# Minibinder variants against the molybdopterin synthase sulfur carrier subunit

The target is the molybdopterin synthase sulfur carrier subunit from Actinomycetes.

Target sequence: MGQTSVQQDGVQVTVRYFAAARAAAGAEAETVVVRPGTTVAELVERLSVRGSQLAAVLGRCSYLCDGVAVRDETAPLRTGNTIDVLPPFAGG

Starting binder sequence: SPAEEIMEEFVELLRELLERGELKEENAEGVVEIFSDKFRDSLRLLGILDEEEVERFKRIMREIVEEHFSR

Folding the sequences together gives this model.
Amino acid sequence: MGQTSVQQDGVQVTVRYFAAARAAAGAEAETVVVRPGTTVAELVERLSVRGSQLAAVLGRCSYLCDGVAVRDETAPLRTGNTIDVLPPFAGG
Amino acid sequence: SPAEEIMEEFVELLRELLERGELKEENAEGVVEIFSDKFRDSLRLLGILDEEEVERFKRIMREIVEEHFSR
Repeated sequence: MGQTSVQQDGVQVTVRYFAAARAAAGAEAETVVVRPGTTVAELVERLSVRGSQLAAVLGRCSYLCDGVAVRDETAPLRTGNTIDVLPPFAGG
Repeated sequence: SPAEEIMEEFVELLRELLERGELKEENAEGVVEIFSDKFRDSLRLLGILDEEEVERFKRIMREIVEEHFSR
């Protein structure tokens, strides 16, 4: 009963927003906890719920996971992943 | 020029990625290729169809990566 430790049941990731994506998100970064098995695509969908302006930008962004280009957005996330949101440029 | 302005935005983005320590040298070429594809798309949307500019873009990106990792 005197324990102060709390086990976490989710996958904890950091989302970082760059350039125009940062402006659309209104934040430079955030921590998101998702269920095990959650994919990059599903994470993006959750972030898109925040607002229509952000949703529009996110649909055109590229993503890095721990500095590696995300080519398969259906790959699952792991705790400690950092997702970089890279915005479209000019005309986009 | 519009192409130069767009390229400078990519340069600043690449510098931010390198500065924040998330890009490993082994992964850098993949990022250069993605940035090059996006740069080409931006030029195309502006009516600028110039593969020479895209090749120049690639050289500049690779030089920045090389300088960063040789420090």

All structures here are predicted, and each mutation's effect is judged from the computed interface rather than measured.

## The first helix, the loop and their partners on the second helix

The first candidate carries E9S, E22D and F35Y, and predicted binding is weaker than for the starting design, our initial reference. In that design, binder Glu22 rests against target Arg16 and Thr82, while binder Glu9 and Phe35 only graze target Phe89 and Leu86, respectively. The shorter aspartate may reach its partners less well, but the candidate cannot be placed reliably, and any of the three mutations could be responsible.

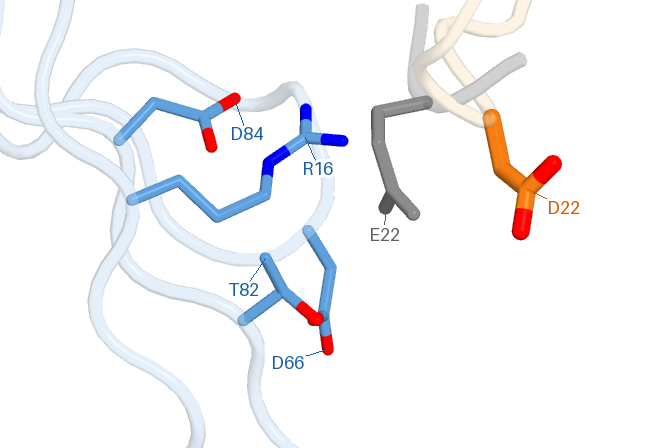
Binder mutation E22D overlaid on the reference pose, with the old side chain gray, the new one orange, and target Arg16, Asp66, Thr82 and Asp84 blue. Only one of the repeated predictions is pictured each time, with dashes for its possible hydrogen bonds; a bond that most other predictions lack is treated as absent in the text.

With R20M, L45F and L46A, the modelled interface deteriorates. Binder Arg20 lies against target Arg16 and Phe18, binder Leu45 meets target Gly91, and binder Leu46 has no steady partner. Methionine removes a positive charge from beside another, yet any relief is apparently outweighed. The new pose is too uncertain to say by what.

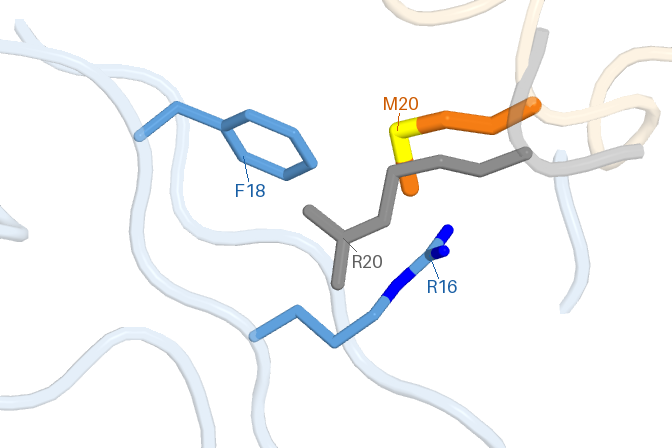
Binder mutation R20M beside target Arg16 and Phe18.

Pairing E9F with V31S weakens predicted binding. Both original side chains make only light contact, binder Glu9 with target Phe89 and binder Val31 with target Leu64 and Gly67, so the contacts explain little. Serine favors helices only weakly and is polar, so it might disturb the binder's own packing, but there is no dependable pose to check.

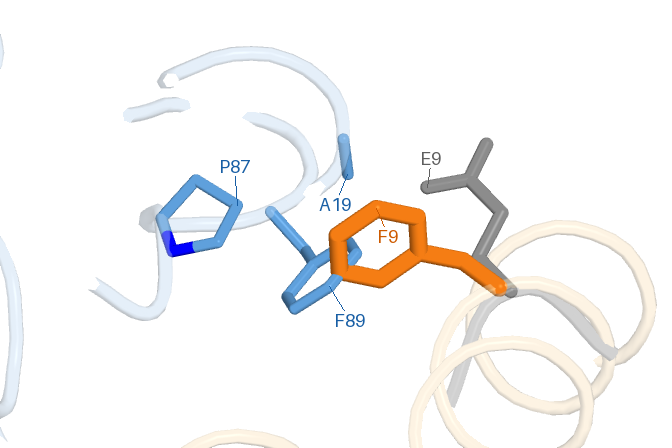
Binder mutation E9F overlaid on the reference pose, near target Ala19, Pro87 and Phe89.

L17D and S42M together give a poorer modelled interface, with no settled placement. Binder Leu17 sits against target Phe18, Leu64 and Asp84, so an aspartate there would face two hydrophobic groups and another carboxylate, probably an unfavorable setting. Binder Ser42 just brushes target Phe89 and Ala90, where methionine may lack room.

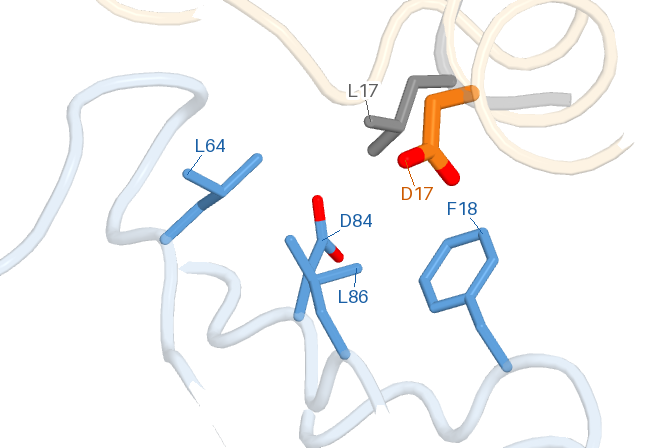
Binder mutation L17D overlaid on the reference pose, among target Phe18, Leu64, Asp84 and Leu86.

The next candidate combines F10M and L46R, and the modelled interface improves. Binder Met10 leans on target Phe89, as the phenylalanine did. Binder Arg46 just reaches target Gly91, where leucine had no consistent contact. A long, positive side chain plausibly suits the exposed backbone at the target's C-terminus, although the two effects are not separated. Both mutations are carried into the new reference.

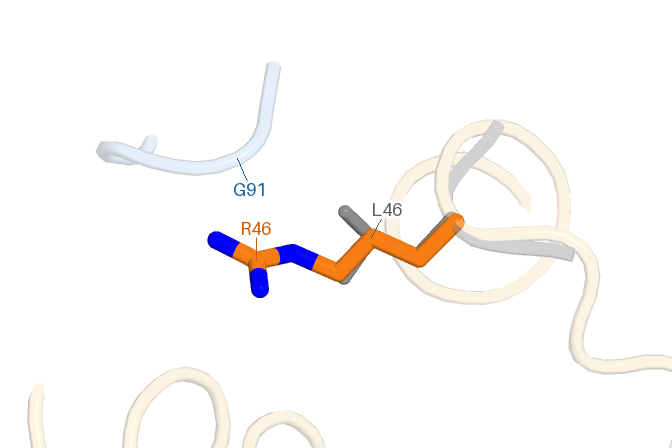
Binder mutation L46R near target Gly91, with the earlier binder superimposed on the new pose.

## Around the target's Arg16 and Phe18

R20L with G21W makes predicted binding much weaker. In the current reference, binder Arg20 lies on target Phe18, hydrogen-bonds through its backbone to target Arg16, and bonds to the backbone of target Tyr17 and Glu28. Leucine cannot make side-chain hydrogen bonds. Binder Gly21 scarcely meets target Arg16, but may allow a loop geometry that tryptophan resists. Either could explain why the candidate has no clear pose.

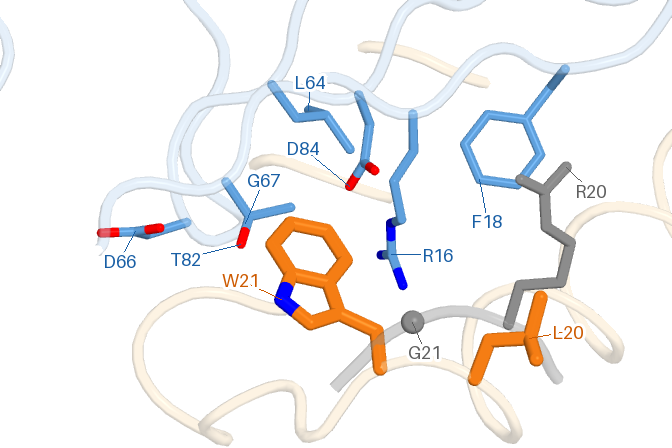
Binder mutations R20L and G21W, with target residues including Arg16, Phe18 and Asp84.

M10V plus L17V leaves predicted binding about the same. Binder Val10 still meets target Phe89. Binder Val17 keeps target Phe18 but loses Leu64 and Asp84, while binder Phe35 gains packing against target Leu86, perhaps in compensation. Both sites seem to tolerate a smaller hydrophobic residue, and the reference stays as it is.

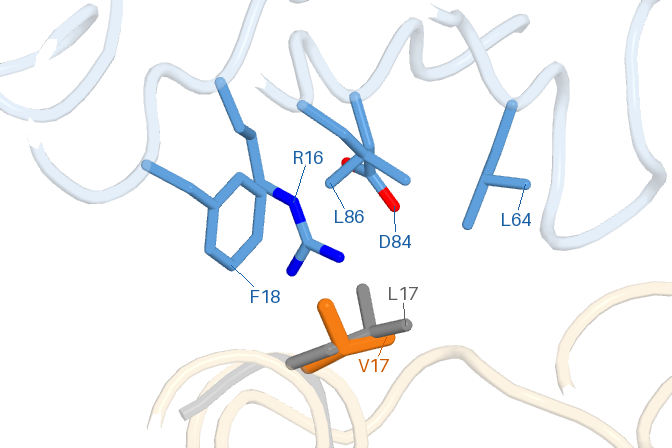
Binder mutation L17V among target Arg16, Phe18, Leu64, Asp84 and Leu86.

With M10L and R20K, the modelled interface is essentially unchanged, and neither mutation is kept. Binder Leu10 takes over the contact with target Phe89. Binder Lys20 lies along target Arg16 and Phe18 and remains near the like charge of target Arg22, but lacks the hydrogen bonds arginine made. Those bonds therefore look dispensable, at least when a long, positive side chain remains.

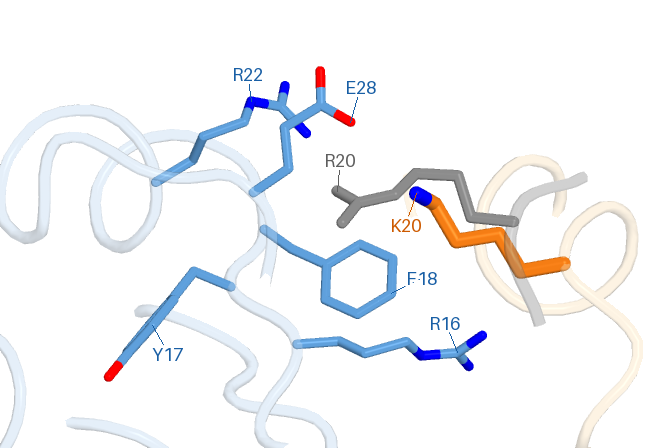
Binder mutation R20K with target Arg16, Tyr17, Phe18, Arg22 and Glu28.

G21Q and E22W cause the modelled interface to deteriorate sharply. Binder Gly21 and Glu22 only skim target Arg16, so lost contacts hardly account for the failure to find a defined pose. The loop's shape may be at stake: both candidates that replace Gly21 fare badly, though each also has a second mutation and brings a bulky tryptophan into the loop.

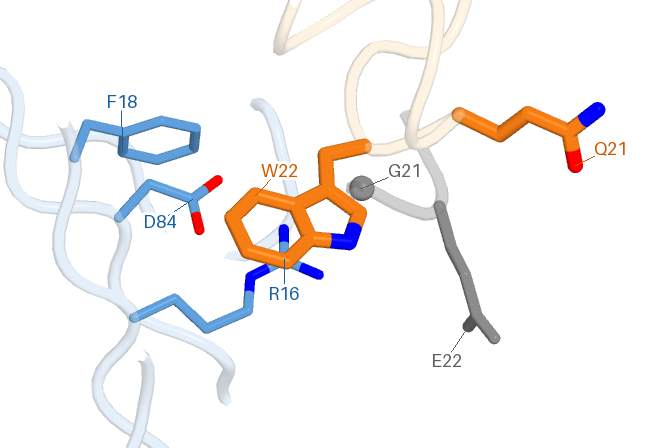
Binder mutations E22W and G21Q near target Arg16, Phe18 and Asp84.

## The hydrophobic patch and its edges

For M10Y with L13F, predicted binding is weaker and the placement becomes uncertain. Binder Leu13 nestles among target Phe18, Leu86 and Phe89, and binder Met10 shares that last partner. Position 10 already held a ring in the starting design, so aromatic character there seems an incomplete explanation. The tyrosine hydroxyl, or crowding from a second ring one helical turn away, may contribute.

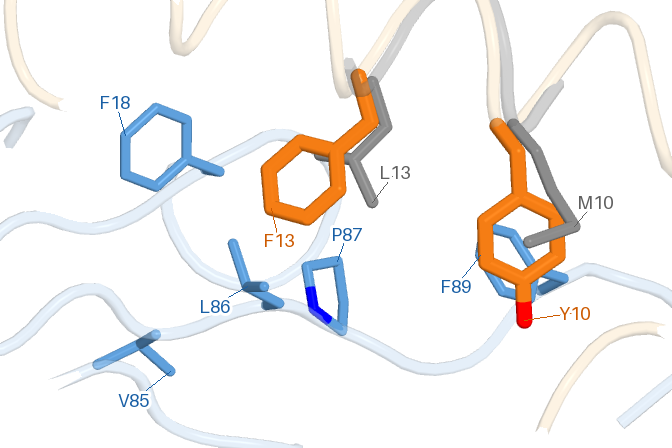
Binder mutations L13F and M10Y overlaid on the reference pose, with target Phe18, Val85, Leu86, Pro87 and Phe89.

Combining L17F and R20W weakens predicted binding greatly. Binder Leu17 and Arg20 both contact target Phe18, and the leucine also reaches target Leu64 and Asp84. No reliable arrangement emerges for the candidate. Since valine and lysine are tolerated at these respective sites, two large, rigid rings probably overfill the space.

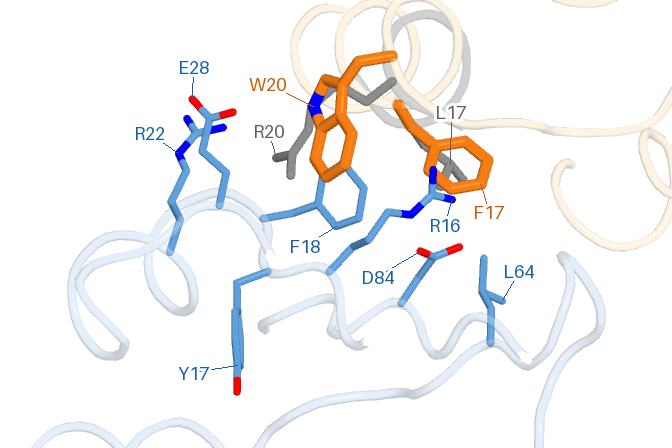
Binder mutations R20W and L17F, with target residues including Arg16, Phe18, Leu64 and Asp84.

When E9F accompanies I34V, the modelled interface deteriorates. In the reference, binder Glu9 lightly touches target Phe89 and Ala90, and binder Ile34 rests on target Ala69; the new contacts cannot be assigned with confidence. E9F has now appeared in two poorer candidates, which casts suspicion on it without isolating it.

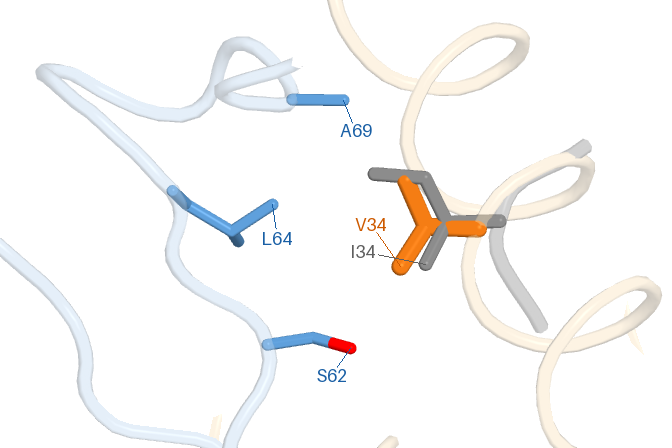
Binder mutation I34V beside target Ser62, Leu64 and Ala69.

L13N with R46L gives weaker predicted binding and an ill-defined pose. Asparagine puts a polar amide where binder Leu13 meets target Phe18, Leu86 and Phe89, side chains that offer it no ordinary hydrogen bonds. R46L also takes away the arginine that reaches target Gly91. Both losses may count.

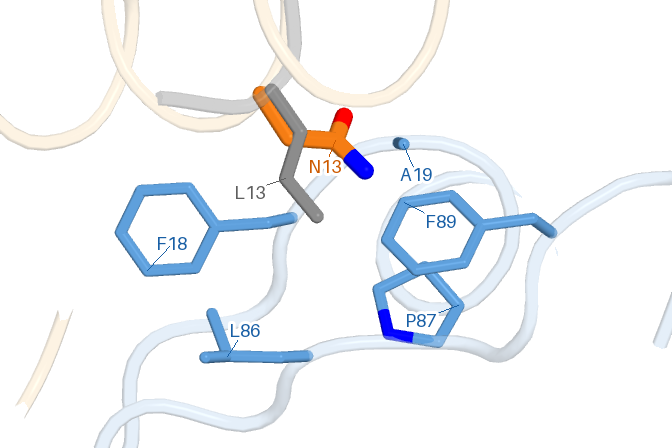
Binder mutation L13N overlaid on the reference pose, among target Phe18, Ala19, Leu86, Pro87 and Phe89.

When E22A accompanies I34V, predicted binding is stronger. Binder Glu22 only grazed target Arg16, whereas Ala22 lightly touches target Arg16, Phe18, Gly67 and Asp84. Binder Val34 has less contact with target Ala69 than isoleucine had, and binder Leu17 trades target Leu64 for Leu86. The smaller side chains may let the binder settle differently. This candidate becomes the reference, and its tolerance of I34V adds to the suspicion on E9F.

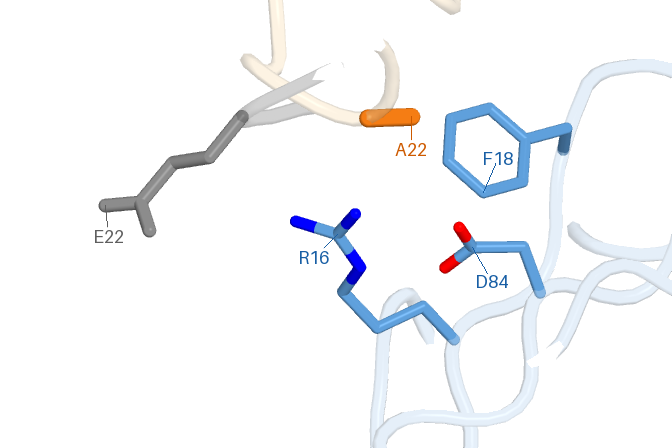
Binder mutation E22A near target Arg16, Phe18 and Asp84, with the earlier binder superimposed on the new pose.

## Along the two helices

E9W and E16W make the modelled interface far worse. In this reference, binder Glu9 hydrogen-bonds to the backbone of target Ala90. Binder Glu16 lies against target Phe18, bonds to the backbone of target Ala19 and forms a salt bridge with target Arg22. Tryptophan adds bulk and cannot stand in for a carboxylate, which probably explains the lack of a convincing pose.

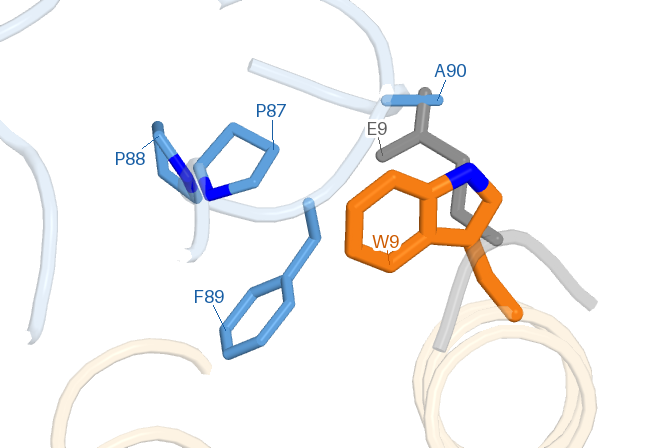
Binder mutation E9W beside target Pro87, Pro88, Phe89 and Ala90.

With E9M, L13E and E16Y, predicted binding falls steeply. The same two glutamates are lost, and a charge replaces binder Leu13 amid target Phe18, Leu86, Pro87 and Phe89. Burying a carboxylate there should be costly, in keeping with the asparagine result. With three mutations and no trustworthy placement, however, the blame cannot be divided.

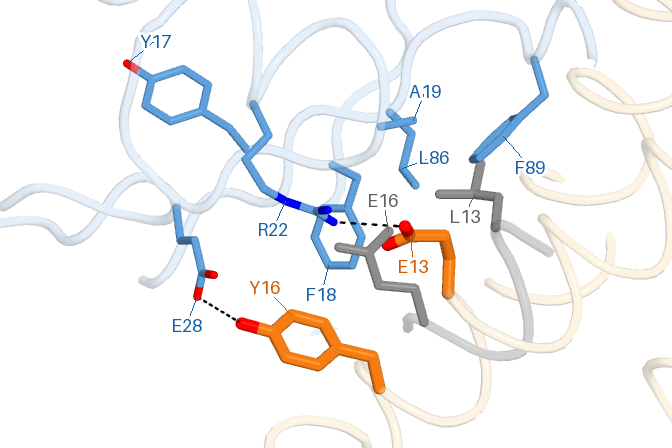
Binder mutations L13E and E16Y, with target residues including Phe18, Arg22, Leu86 and Phe89.

M10F, L17R and A22E come together, and the modelled interface improves greatly. Binder Phe10 keeps methionine's contact with target Phe89, but the overall pose shifts. Binder Glu22 replaces alanine's light contacts with a salt bridge to target Arg16, despite lying near target Asp84. Binder Arg17 gives up leucine's packing against target Phe18 and Leu86 and sits near the like charge of target Arg16, which does not itself explain a gain.

Elsewhere, binder Ile6 now meets target Ala90, and binder Glu9 lies against target Phe89 and Gly91. Binder Leu13 loses target Leu86 and Pro87, and binder Glu16 leaves target Phe18. The benefit may come from this repositioning along the target's tail. Two of the mutations restore starting residues, leaving Arg17 as the new ingredient, but it is never tested alone. All three pass into the reference.

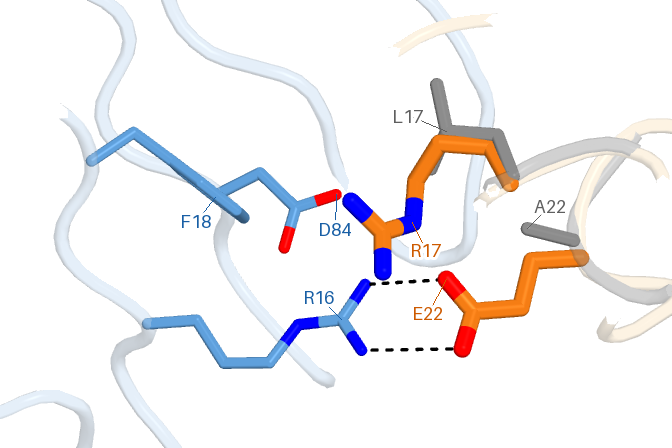
Binder mutations L17R and A22E near target Arg16, Phe18 and Asp84, with the earlier binder superimposed on the new pose.

F35E with S42M leaves predicted binding much weaker and the pose unresolved. Binder Phe35 covers target Leu86, a hydrophobic partner poorly suited to glutamate. Binder Ser42 tucks against target Phe89 and hydrogen-bonds to its backbone, a bond that a methionine side chain cannot donate. Both candidates containing S42M do worse, though each has another plausible culprit.

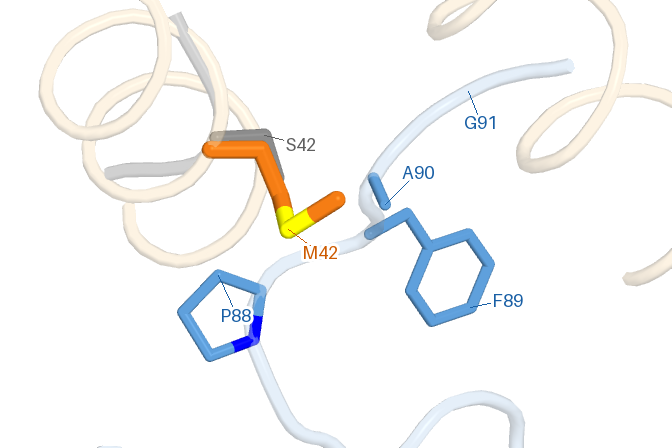
Binder mutation S42M overlaid on the reference pose, beside target Pro88, Phe89, Ala90 and Gly91.

## The interface as a whole

The best design overall is the reference produced by M10F, L17R and A22E. It differs from the start by L17R, I34V and L46R, and its interface is modelled with confidence and ranks far above the starting one.

Final binder sequence: SPAEEIMEEFVELLRERLERGELKEENAEGVVEVFSDKFRDSLRLRGILDEEEVERFKRIMREIVEEHFSR

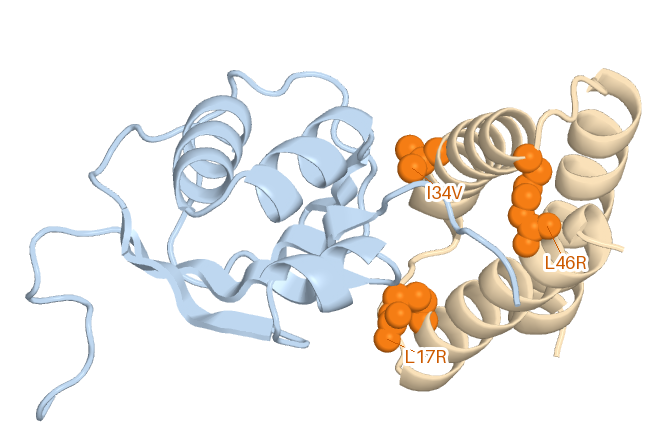
The whole final complex, with the target pale blue, the binder pale orange, and the side chains that differ from the start as orange spheres.

The predictions favor a binder that covers the target's hydrophobic surface with nonpolar side chains. Binder position 13 does best as leucine, against target Phe18 and Phe89, while position 10 can meet target Phe89 with phenylalanine, methionine, leucine or valine. On the second helix, binder Phe35 covers target Leu86, and binder Val31 and Val34 meet target Leu64, with Val34 also reaching target Ala69.

Along the target's tail, they favor polar side chains that bond to exposed backbone: binder Glu9 to target Gly91 and Gly92, binder Ser42 to target Phe89, and binder Arg46 to target Ala90. Binder Ile6, Lys38, Asp41 and Leu45 add packing along this stretch. Near target Arg16, the preferred binder combination is Arg17 with a salt-bridging Glu22, a preference that seems tied to the shifted pose. The intervening binder residues do best with arginine or lysine at 20 and glycine at 21.

The predictions disfavor aromatic residues at binder positions 9, 13, 16, 17 and 20 to 22, polar or charged replacements for Leu13 and Phe35, aspartate at 17, and methionine at 42. Every candidate carries several mutations, so these preferences are inferred from combinations.